# A nanobody against a Haladaptatus PIN domain

The target is a PIN domain-containing protein from Haladaptatus, possibly a single domain of a longer chain. The site of interest spans a β-strand near its N-terminus and neighboring helices and loops.

Target sequence: MPSYFFDTSALVKRYYDEQGTDVVDTIVEPAENNILITSLAVIETVSAFRRKQNRDSISRKEVDSLLAAFFDEALADFQIVPLDEQLFDYAFGLILEDNLRTFDSLQLSAARALATK

Starting nanobody (VHH): QVQLQESGGGLVQPGGSLRLSCAASGLSISGEPMSWYRQAPGKERELVATTSGDGGSTQYADSVKGRFTISRDNAKNTVSLQMNSLKPEDTAVYYCNLGVFLLGITALYWGQGTQVTVSS

This is the structural model for those sequences.
């Protein structure tokens, strides 16, 4: 059973049509796919929709609709992984040892930590 | 569809050796990190060994260092785990894992597992 960890840029593509939305949709729509996000990604997605309101001239009502769709799907269908000290320590070690970018390392760490449970 | 199939498990005496193999289909493993995990009864699944996408870097759990060797054969689309000097505490189901990163998404694929039993 495949598991998919989404960062904020992937989440935004699900709810706001842009380049890459088609790929994201093909992963989210099948019921057998397990979609995982961090609790930080929830907060960052809210922030990202607010930035689009400022840049892309979408209304507050449109932002509210995007947020409603996101929270409805995330609470019903996504697995939300809390960030804790152990996960941060593991991700930080990967950044220092493997020269991974900070965000990619944190996302990979969360994915691997959940898969071991 | 991506699938991982482990093989090579079995019953072996302490001090013996086994070679596990993981065959991937539906995706080339070239350039993708691959790992072996294990899970003993009543315990959490733990990392055993990891090899980088180009095979130039490997990592091992402390409990298996010097005894286990991970290797990959990208032409055969396989990753292997050579297990030497086996101990009863190595008894577990061994799982192959493939991680793929694309478009802010990390996909994890697992095999069904292969049983390794080390008993005197």
């Amino acid at each position: 059973m495949p598991s998919y960890f989404f960062d904020t840029s992937a989440l935004v593509k699900r709810y706001y049509d842009e380049q890459g939305t088609d790929v994201v949709d093909t992963i989210v729509e099948p019921a057998e796919n397990n979609i995982l996000i961090t609790s930080l990604a929830v907060i960052e997605t809210v922030s990202a929709f607010r930035r689009k309101q400022n840049r892309d001239s979408i209304s507050r009502k449109e932002v509210d609709s995007l947020l409603a769709a996101f929270f409805d799907e995330a609470l019903a269908d996504f697995q939300i992984v809390p960030l804790d000290e152990q996960l941060f320590d593991y991700a930080f070690g990967l950044i220092l040892e493997d020269n991974l970018r900070t965000f990619d390392s944190l996302q990979l760490s969360a994915a691997r930590a959940l898969a071991t449970k | 569809q991506v699938q991982l199939q482990e093989s090579g498990g079995g019953l072996v005496q302490p001090g013996g050796s086994l070679r596990l193999s993981c065959a991937a289909s539906g995706l080339s493993i070239s350039g993708e990190p691959m790992s072996w995990y294990r899970q003993a009864p009543g315990k959490e699944r733990e990392l055993v060994a990891t090899t980088s996408g180009d095979g130039g870097s490997t990592q091992y759990a402390d409990s298996v260092k010097g005894r286990f060797t991970i290797s990959r054969d990208n032409a055969k689309n396989t990753v292997s785990l050579q297990m030497n000097s086996l101990k009863p505490e190595d008894t577990a189901v061994y799982y192959c894992n493939l991680g793929v990163f694309l478009l802010g998404i990390t996909a994890l694929y697992w095999g069904q597992g292969t049983q390794v039993t080390v008993s005197s």

All structures and effects on binding are computed, and none has been tested by experiment. Numbering is sequential along each chain and follows no antibody scheme. A script chooses the changes, and each candidate is built on and compared with the working design, the best so far. The starting nanobody has no reliably modeled position on the target.

## The CDR3 loop

Candidate Leu103→Tyr + Ile105→Tyr + Ala107→Tyr is predicted to lower affinity. It replaces alternating aliphatic side chains in CDR3 with large aromatic ones. Neither version settles into a dependable pose, so contacts cannot explain the loss, and the start remains the working design.

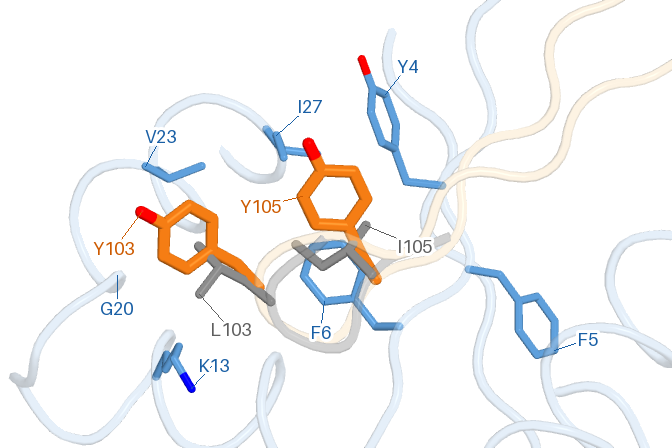
Ile105→Tyr and Leu103→Tyr, with old side chains in gray, new ones in orange, and target residues including Tyr4, Phe6 and Val23 in blue. The close-ups each come from a single predicted structure, whose polar contacts are dashed; only those that persist from model to model count as bonds in the text.

Relative to the working design, Leu108→Ile strengthens the predicted association and is carried forward. A credible pose emerges, in which binder Ile108 rests against target Ser3 and shares a backbone hydrogen bond with it. Binder Thr106 and Gly104 likewise pair with the backbones of target Phe5 and Asp7. Isoleucine favors extended conformations, which may help CDR3 lie along the target strand.

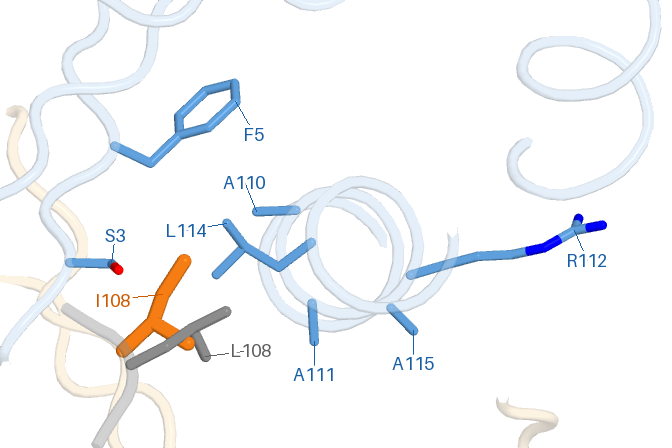
Leu108→Ile with target Ser3, Phe5, Ala111 and Ala115.

Gly104→Asp + Thr106→Asp + Ile108→Leu is expected to make a far poorer binder and is dropped. All three positions had paired with the target strand, and the pose is now uncertain. Aspartate is a poor strand former, but its effect cannot be separated from the return to leucine.

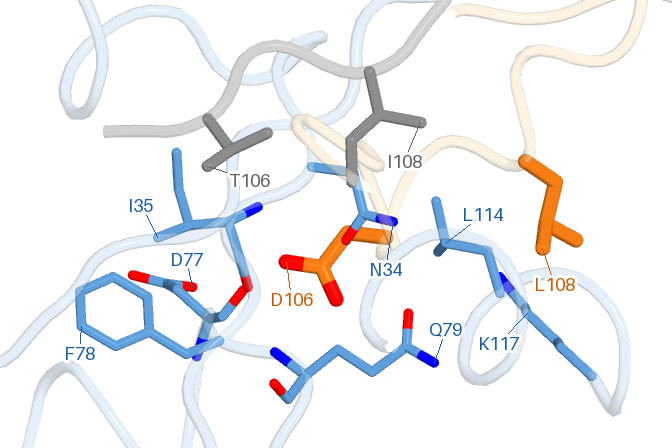
Thr106→Asp and Ile108→Leu, laid onto the earlier design's pose, with target Asn34, Ile35, Phe78 and Leu114.

## CDR2 and the strand-facing residues

Following Ser52→Ala + Asp54→Tyr + Thr106→Asn, predicted binding is reduced, and the working design stays. Binder Ser52 and Asp54 have no consistent target partner, whereas Thr106 pairs with target Phe5. The candidate has no reliable placement. Asparagine's low strand preference could contribute, though the CDR2 changes may matter too.

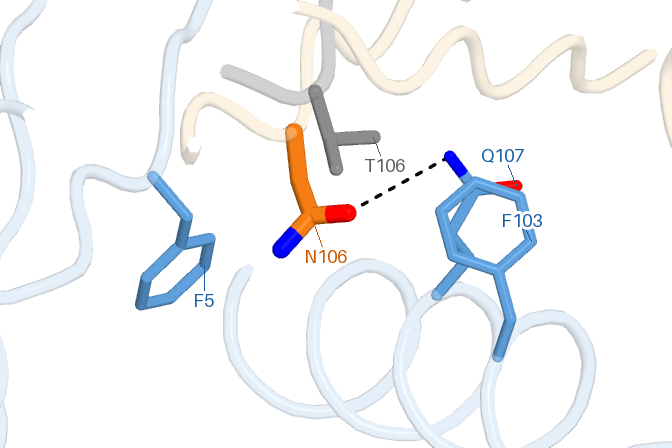
Thr106→Asn with target Phe5, Phe103 and Gln107.

Candidate Ser52→Phe + Gly99→Leu + Thr106→Phe is modeled as affinity-lowering and is set aside. Of the original residues, only Thr106 holds a steady contact, again with target Phe5. The added hydrophobic bulk might crowd the interface, but the new pose is too uncertain to locate a clash.

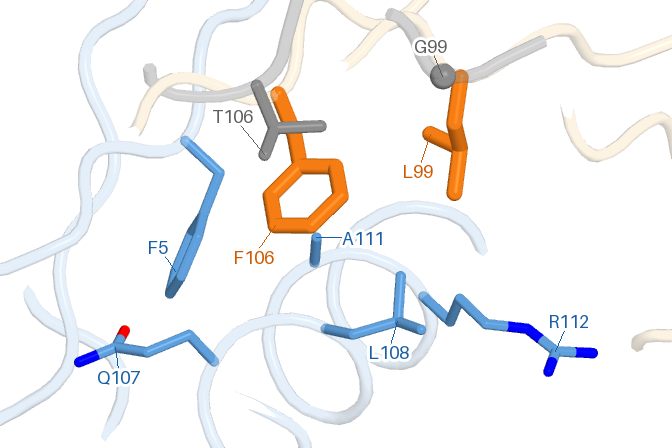
Thr106→Phe and Gly99→Leu with target Phe5, Leu108 and Arg112.

Relative to the working design, Ile105→Gly greatly weakens the computed association and is rejected. Binder Ile105 sits against a hydrophobic patch of target Tyr4, Phe6, Ala10 and Ile27. Glycine removes that side chain and adds flexibility, and no clear pose remains. This working design appears to depend on that packing.

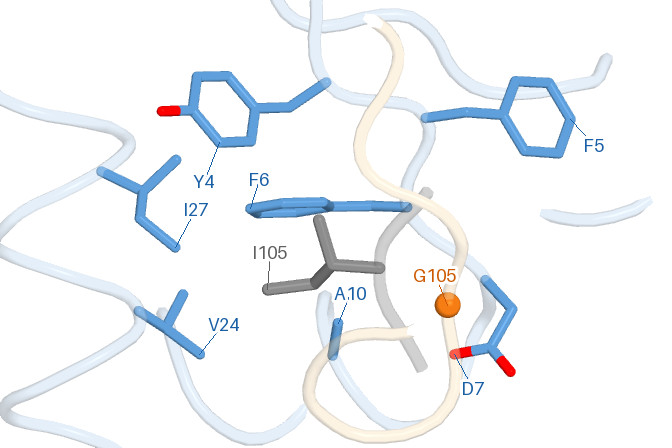
Ile105→Gly with target Tyr4, Phe6, Ala10 and Ile27.

With Ser57→His, the binder is expected to be on par with the working design, which keeps serine. A glancing contact with target Asp98 gives way to equally faint ones with target Asn99 and Leu100. The ring apparently finds no firm partner.

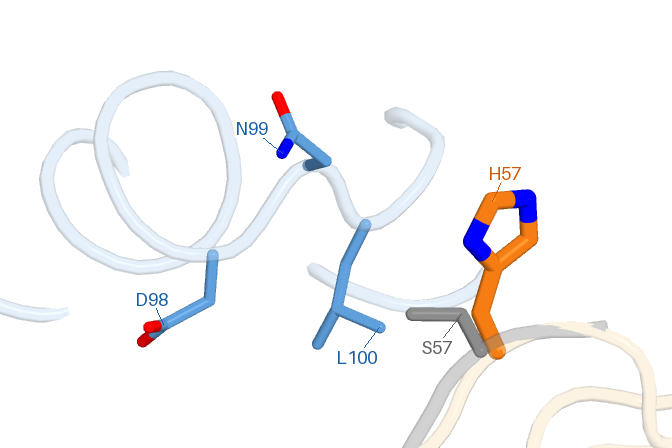
Ser57→His with target Asp98, Asn99 and Leu100.

Following Gly53→Asp, predicted binding is essentially unaltered, and glycine stays. A position with no steady contact gains a salt bridge to target Arg101. The cost of taking charges out of water may offset their attraction.

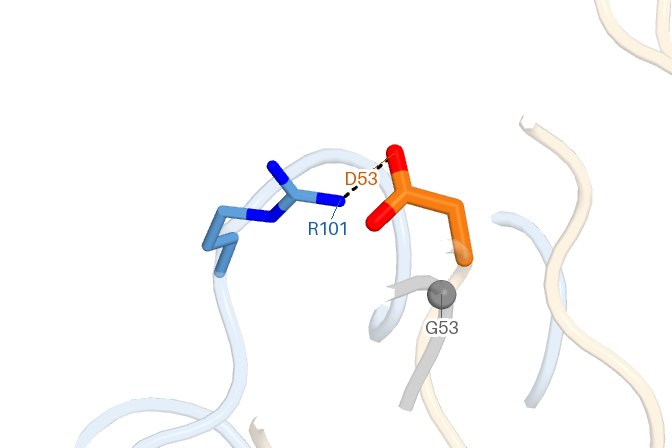
Gly53→Asp with target Arg101.

Candidate Ile105→Arg is predicted to lower affinity sharply and is discarded. A long, charged side chain replaces the one that lies against target Tyr4, Phe6, Ala10 and Ile27, and the complex loses its defined arrangement. This largely nonpolar patch probably offers little compensation for burying a charge.

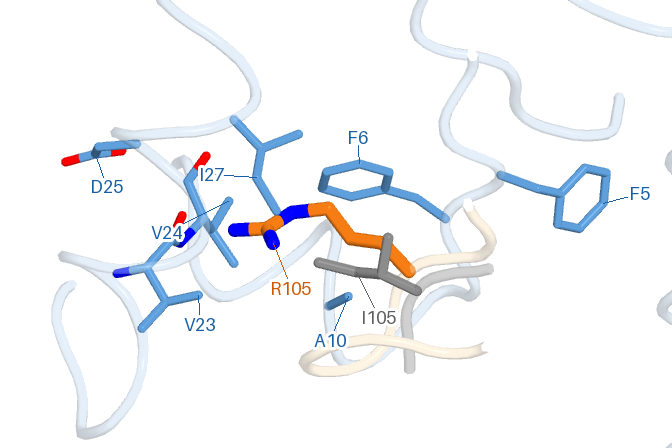
Ile105→Arg, laid onto the earlier design's pose, with target Phe6, Ala10, Val24 and Ile27.

## The CDR loops and the target helices

Pro33→Ala + Leu103→Asp + Thr106→Val is expected to bind about as well as the working design and is not adopted. Binder Ala33 meets target Asp104, where proline had no lasting contact. Binder position 103 trades packing against target Val23 for a salt bridge with target Lys13. Binder Val106 keeps the backbone bond and adds packing against target Phe5 and Gln107. Together these exchanges bring no evident net gain.

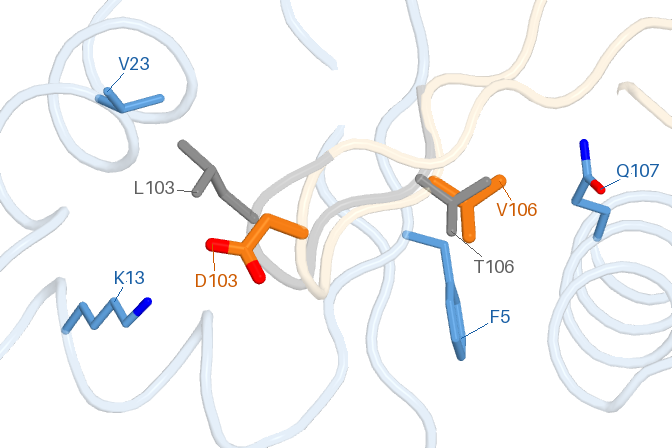
Thr106→Val and Leu103→Asp with target Phe5, Lys13, Val23 and Gln107.

Following Gly53→Ala, modeled binding is about the same, so glycine is retained. The previously unengaged position now grazes target Asp104, and binder Gln59 comes against target Leu94. These additions seem too marginal to matter.

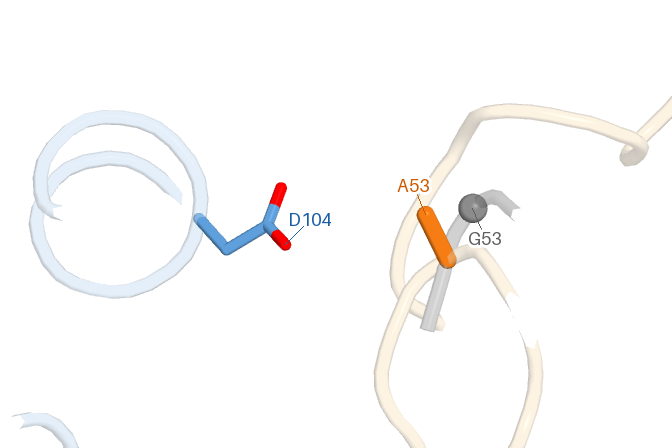
Gly53→Ala with target Asp104.

Candidate Ser57→Gly is predicted to preserve affinity and is not carried forward. Serine only brushes target Asp98, and glycine does the same with target Asp98 and Leu100. The serine hydroxyl therefore seems to contribute little.

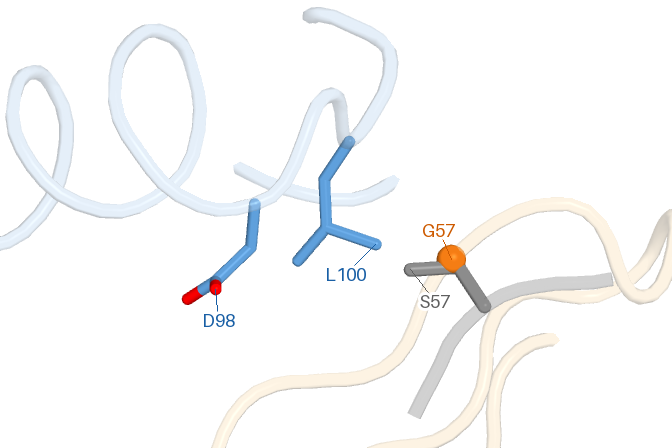
Ser57→Gly with target Asp98 and Leu100.

Relative to the working design, Pro33→Tyr + Ser57→Arg + Thr106→Leu strengthens the predicted association, and all three changes are kept. Unlike proline, binder Tyr33 hydrogen-bonds to target Asp98 and lies against target Asp98, Leu100 and Leu108. Binder Arg57 turns serine's faint contact into a salt bridge with target Asp98 and also leans on target Glu97. Binder Leu106 keeps the backbone bond to target Phe5 while reaching target Gln107 and Leu108.

Elsewhere, binder Thr50 gains a hydrogen bond to target Arg112, binder Phe101 meets target Asp104, and the backbone of binder Gly104 bonds to target Gln107. Polar groups now face an acidic patch and nonpolar surfaces cover leucines, a plausible basis for the gain, although no single change can take the credit.

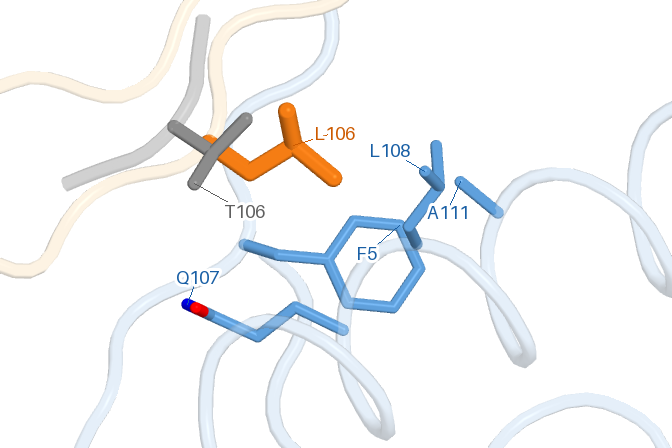
Thr106→Leu with target Phe5, Gln107, Leu108 and Ala111.

## CDR3 between strand and helix

Arg57→Lys + Leu106→Gly + Ala107→Thr is expected to give a much poorer binder and is dropped. The original residues engage, respectively, target Glu97 and Asp98, target Phe5, Gln107 and Leu108, and target Tyr4. The candidate cannot be placed reliably. Lysine keeps the positive charge, so the missing leucine side chain is a plausible cause, but it is not isolated here.

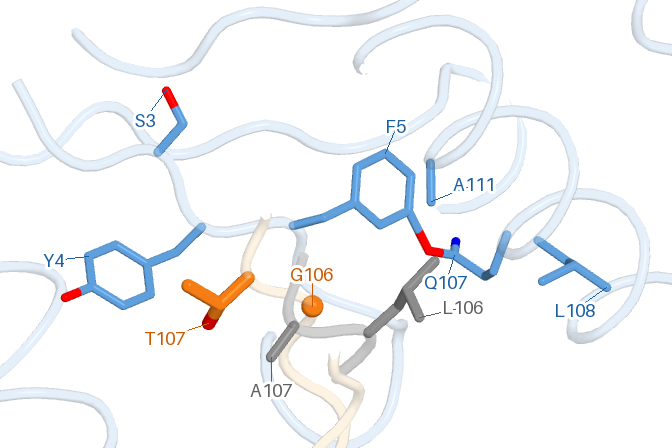
Leu106→Gly and Ala107→Thr with target Tyr4, Phe5, Gln107 and Leu108.

Following Phe101→Trp, predicted binding is greatly reduced, and phenylalanine stays. The larger ring contacts target Phe103 and Gln107 in place of Asp104. Binder Leu103 picks up target Val23, but binder Tyr33 loses its packing against target Leu100 and Leu108, and binder Gly104 loses its bond to target Gln107. Accommodating the indole seems to disturb neighboring interactions.

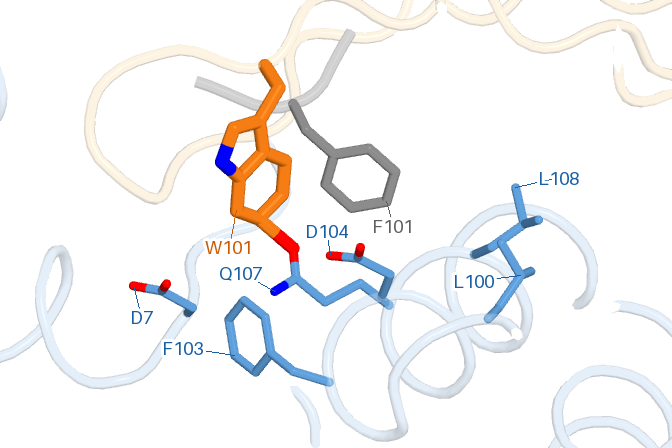
Phe101→Trp with target Leu100, Phe103, Asp104 and Gln107.

Candidate Leu106→Ile is modeled as strongly affinity-lowering and is rejected. Leucine pairs with target Phe5 and fits against target Gln107 and Leu108, whereas its isomer yields no trustworthy pose. Branching at the β-carbon cannot be the whole explanation, since threonine and valine both supported strand pairing earlier. The precise shape may matter in the present interface.

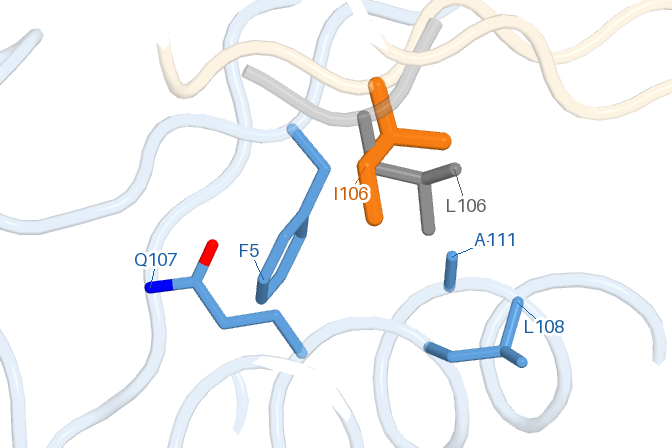
Leu106→Ile with target Phe5, Gln107, Leu108 and Ala111.

## Around target Arg112

Relative to the working design, Thr50→Glu strengthens the computed association and is carried forward. Threonine touches and hydrogen-bonds to target Arg112. Glutamate forms a salt bridge with it and also hydrogen-bonds to target Tyr90, so both charge and reach probably help. Binder Leu103 also gains packing against target Val23, as do binder Leu106 and Ile108 against target Phe5.

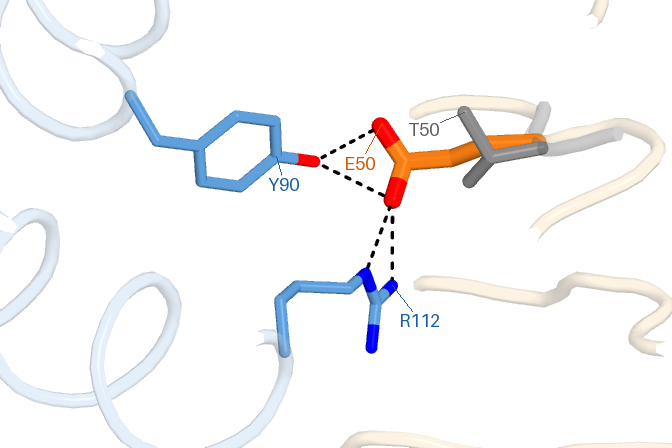
Thr50→Glu with target Tyr90 and Arg112.

With Ser52→Ile + Gly99→Glu + Ile105→Gly, the binder is expected to be roughly level with the working design, which stays unchanged. Binder position 52 only skims target Asp98 either way. Gly105 gives up isoleucine's packing against target Tyr4, Phe6 and Ala10 for faint contacts, and binder Gly104 loses its bond to target Gln107.

Meanwhile, binder Glu99, at a previously unengaged position, rests against target Leu108 and forms a salt bridge with target Arg112. Binder Phe101 gains target Leu100 and Leu108, and binder Ile108 gains target Ser3. These contacts, or the interface built up in the meantime, may explain why the once costly Ile105→Gly is tolerated here.

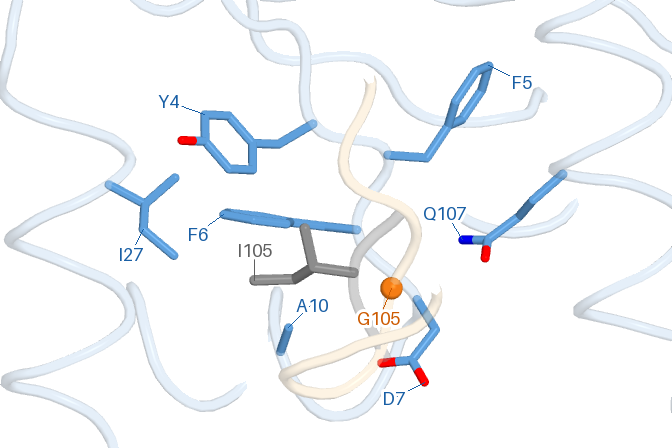
Ile105→Gly with target Tyr4, Phe6, Ala10 and Gln107.

Following Glu50→Val, predicted binding falls steeply, and glutamate is retained. Valine can make neither the salt bridge to target Arg112 nor the hydrogen bond to target Tyr90, and the pose becomes uncertain. Threonine is similar in size and did support a pose, which points to polarity as the missing property.

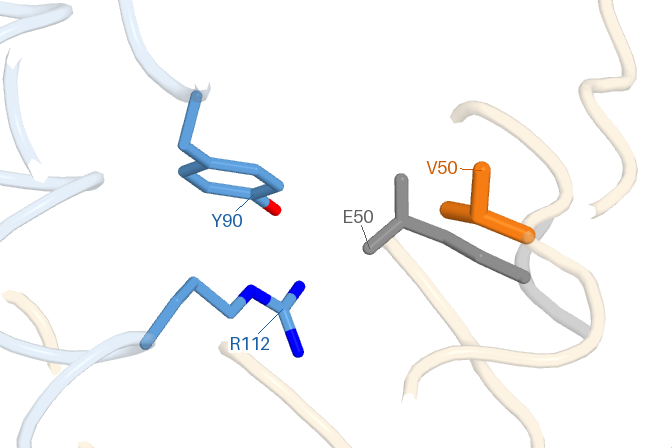
Glu50→Val with target Tyr90 and Arg112.

## The whole interface

The best design carries Pro33→Tyr + Thr50→Glu + Ser57→Arg + Thr106→Leu + Leu108→Ile. It is predicted to bind far better than the start, with a confidently modeled interface.

Final sequence: QVQLQESGGGLVQPGGSLRLSCAASGLSISGEYMSWYRQAPGKERELVAETSGDGGRTQYADSVKGRFTISRDNAKNTVSLQMNSLKPEDTAVYYCNLGVFLLGILAIYWGQGTQVTVSS

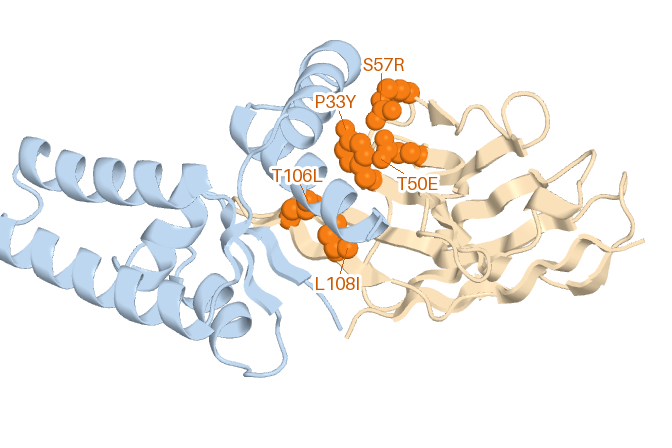
The final complex, with the target in pale blue, the binder in pale orange, and side chains that differ from the start as orange spheres.

The predictions favor an extended CDR3 whose Gly104, Leu106 and Ile108 pair with the backbones of target Asp7, Phe5 and Ser3. Shape matters along this stretch of the binder: leucine is preferred to isoleucine at 106, and the reverse holds at 108. Binder Ile105 covers the hydrophobic patch at target Tyr4, Phe6 and Ala10.

Beside the strand, they favor complementary charges and hydrogen bonds. Acidic binder Glu50 meets target Arg112 and Tyr90, with binder Tyr37 and Asn97 also bonding to that arginine. Aromatic Tyr33 and basic Arg57, which entered the binder together with Leu106, engage target Asp98 and its neighbors. Binder framework residues Tyr37, Arg45 and Trp110 gather around target Ala115.

In the binder, the predictions argue against valine at 50, tryptophan at 101, arginine at 105, and glycine at 105 without support elsewhere. They give little reward for glancing contacts at 53 and 57, or for a lone salt bridge to target Arg101.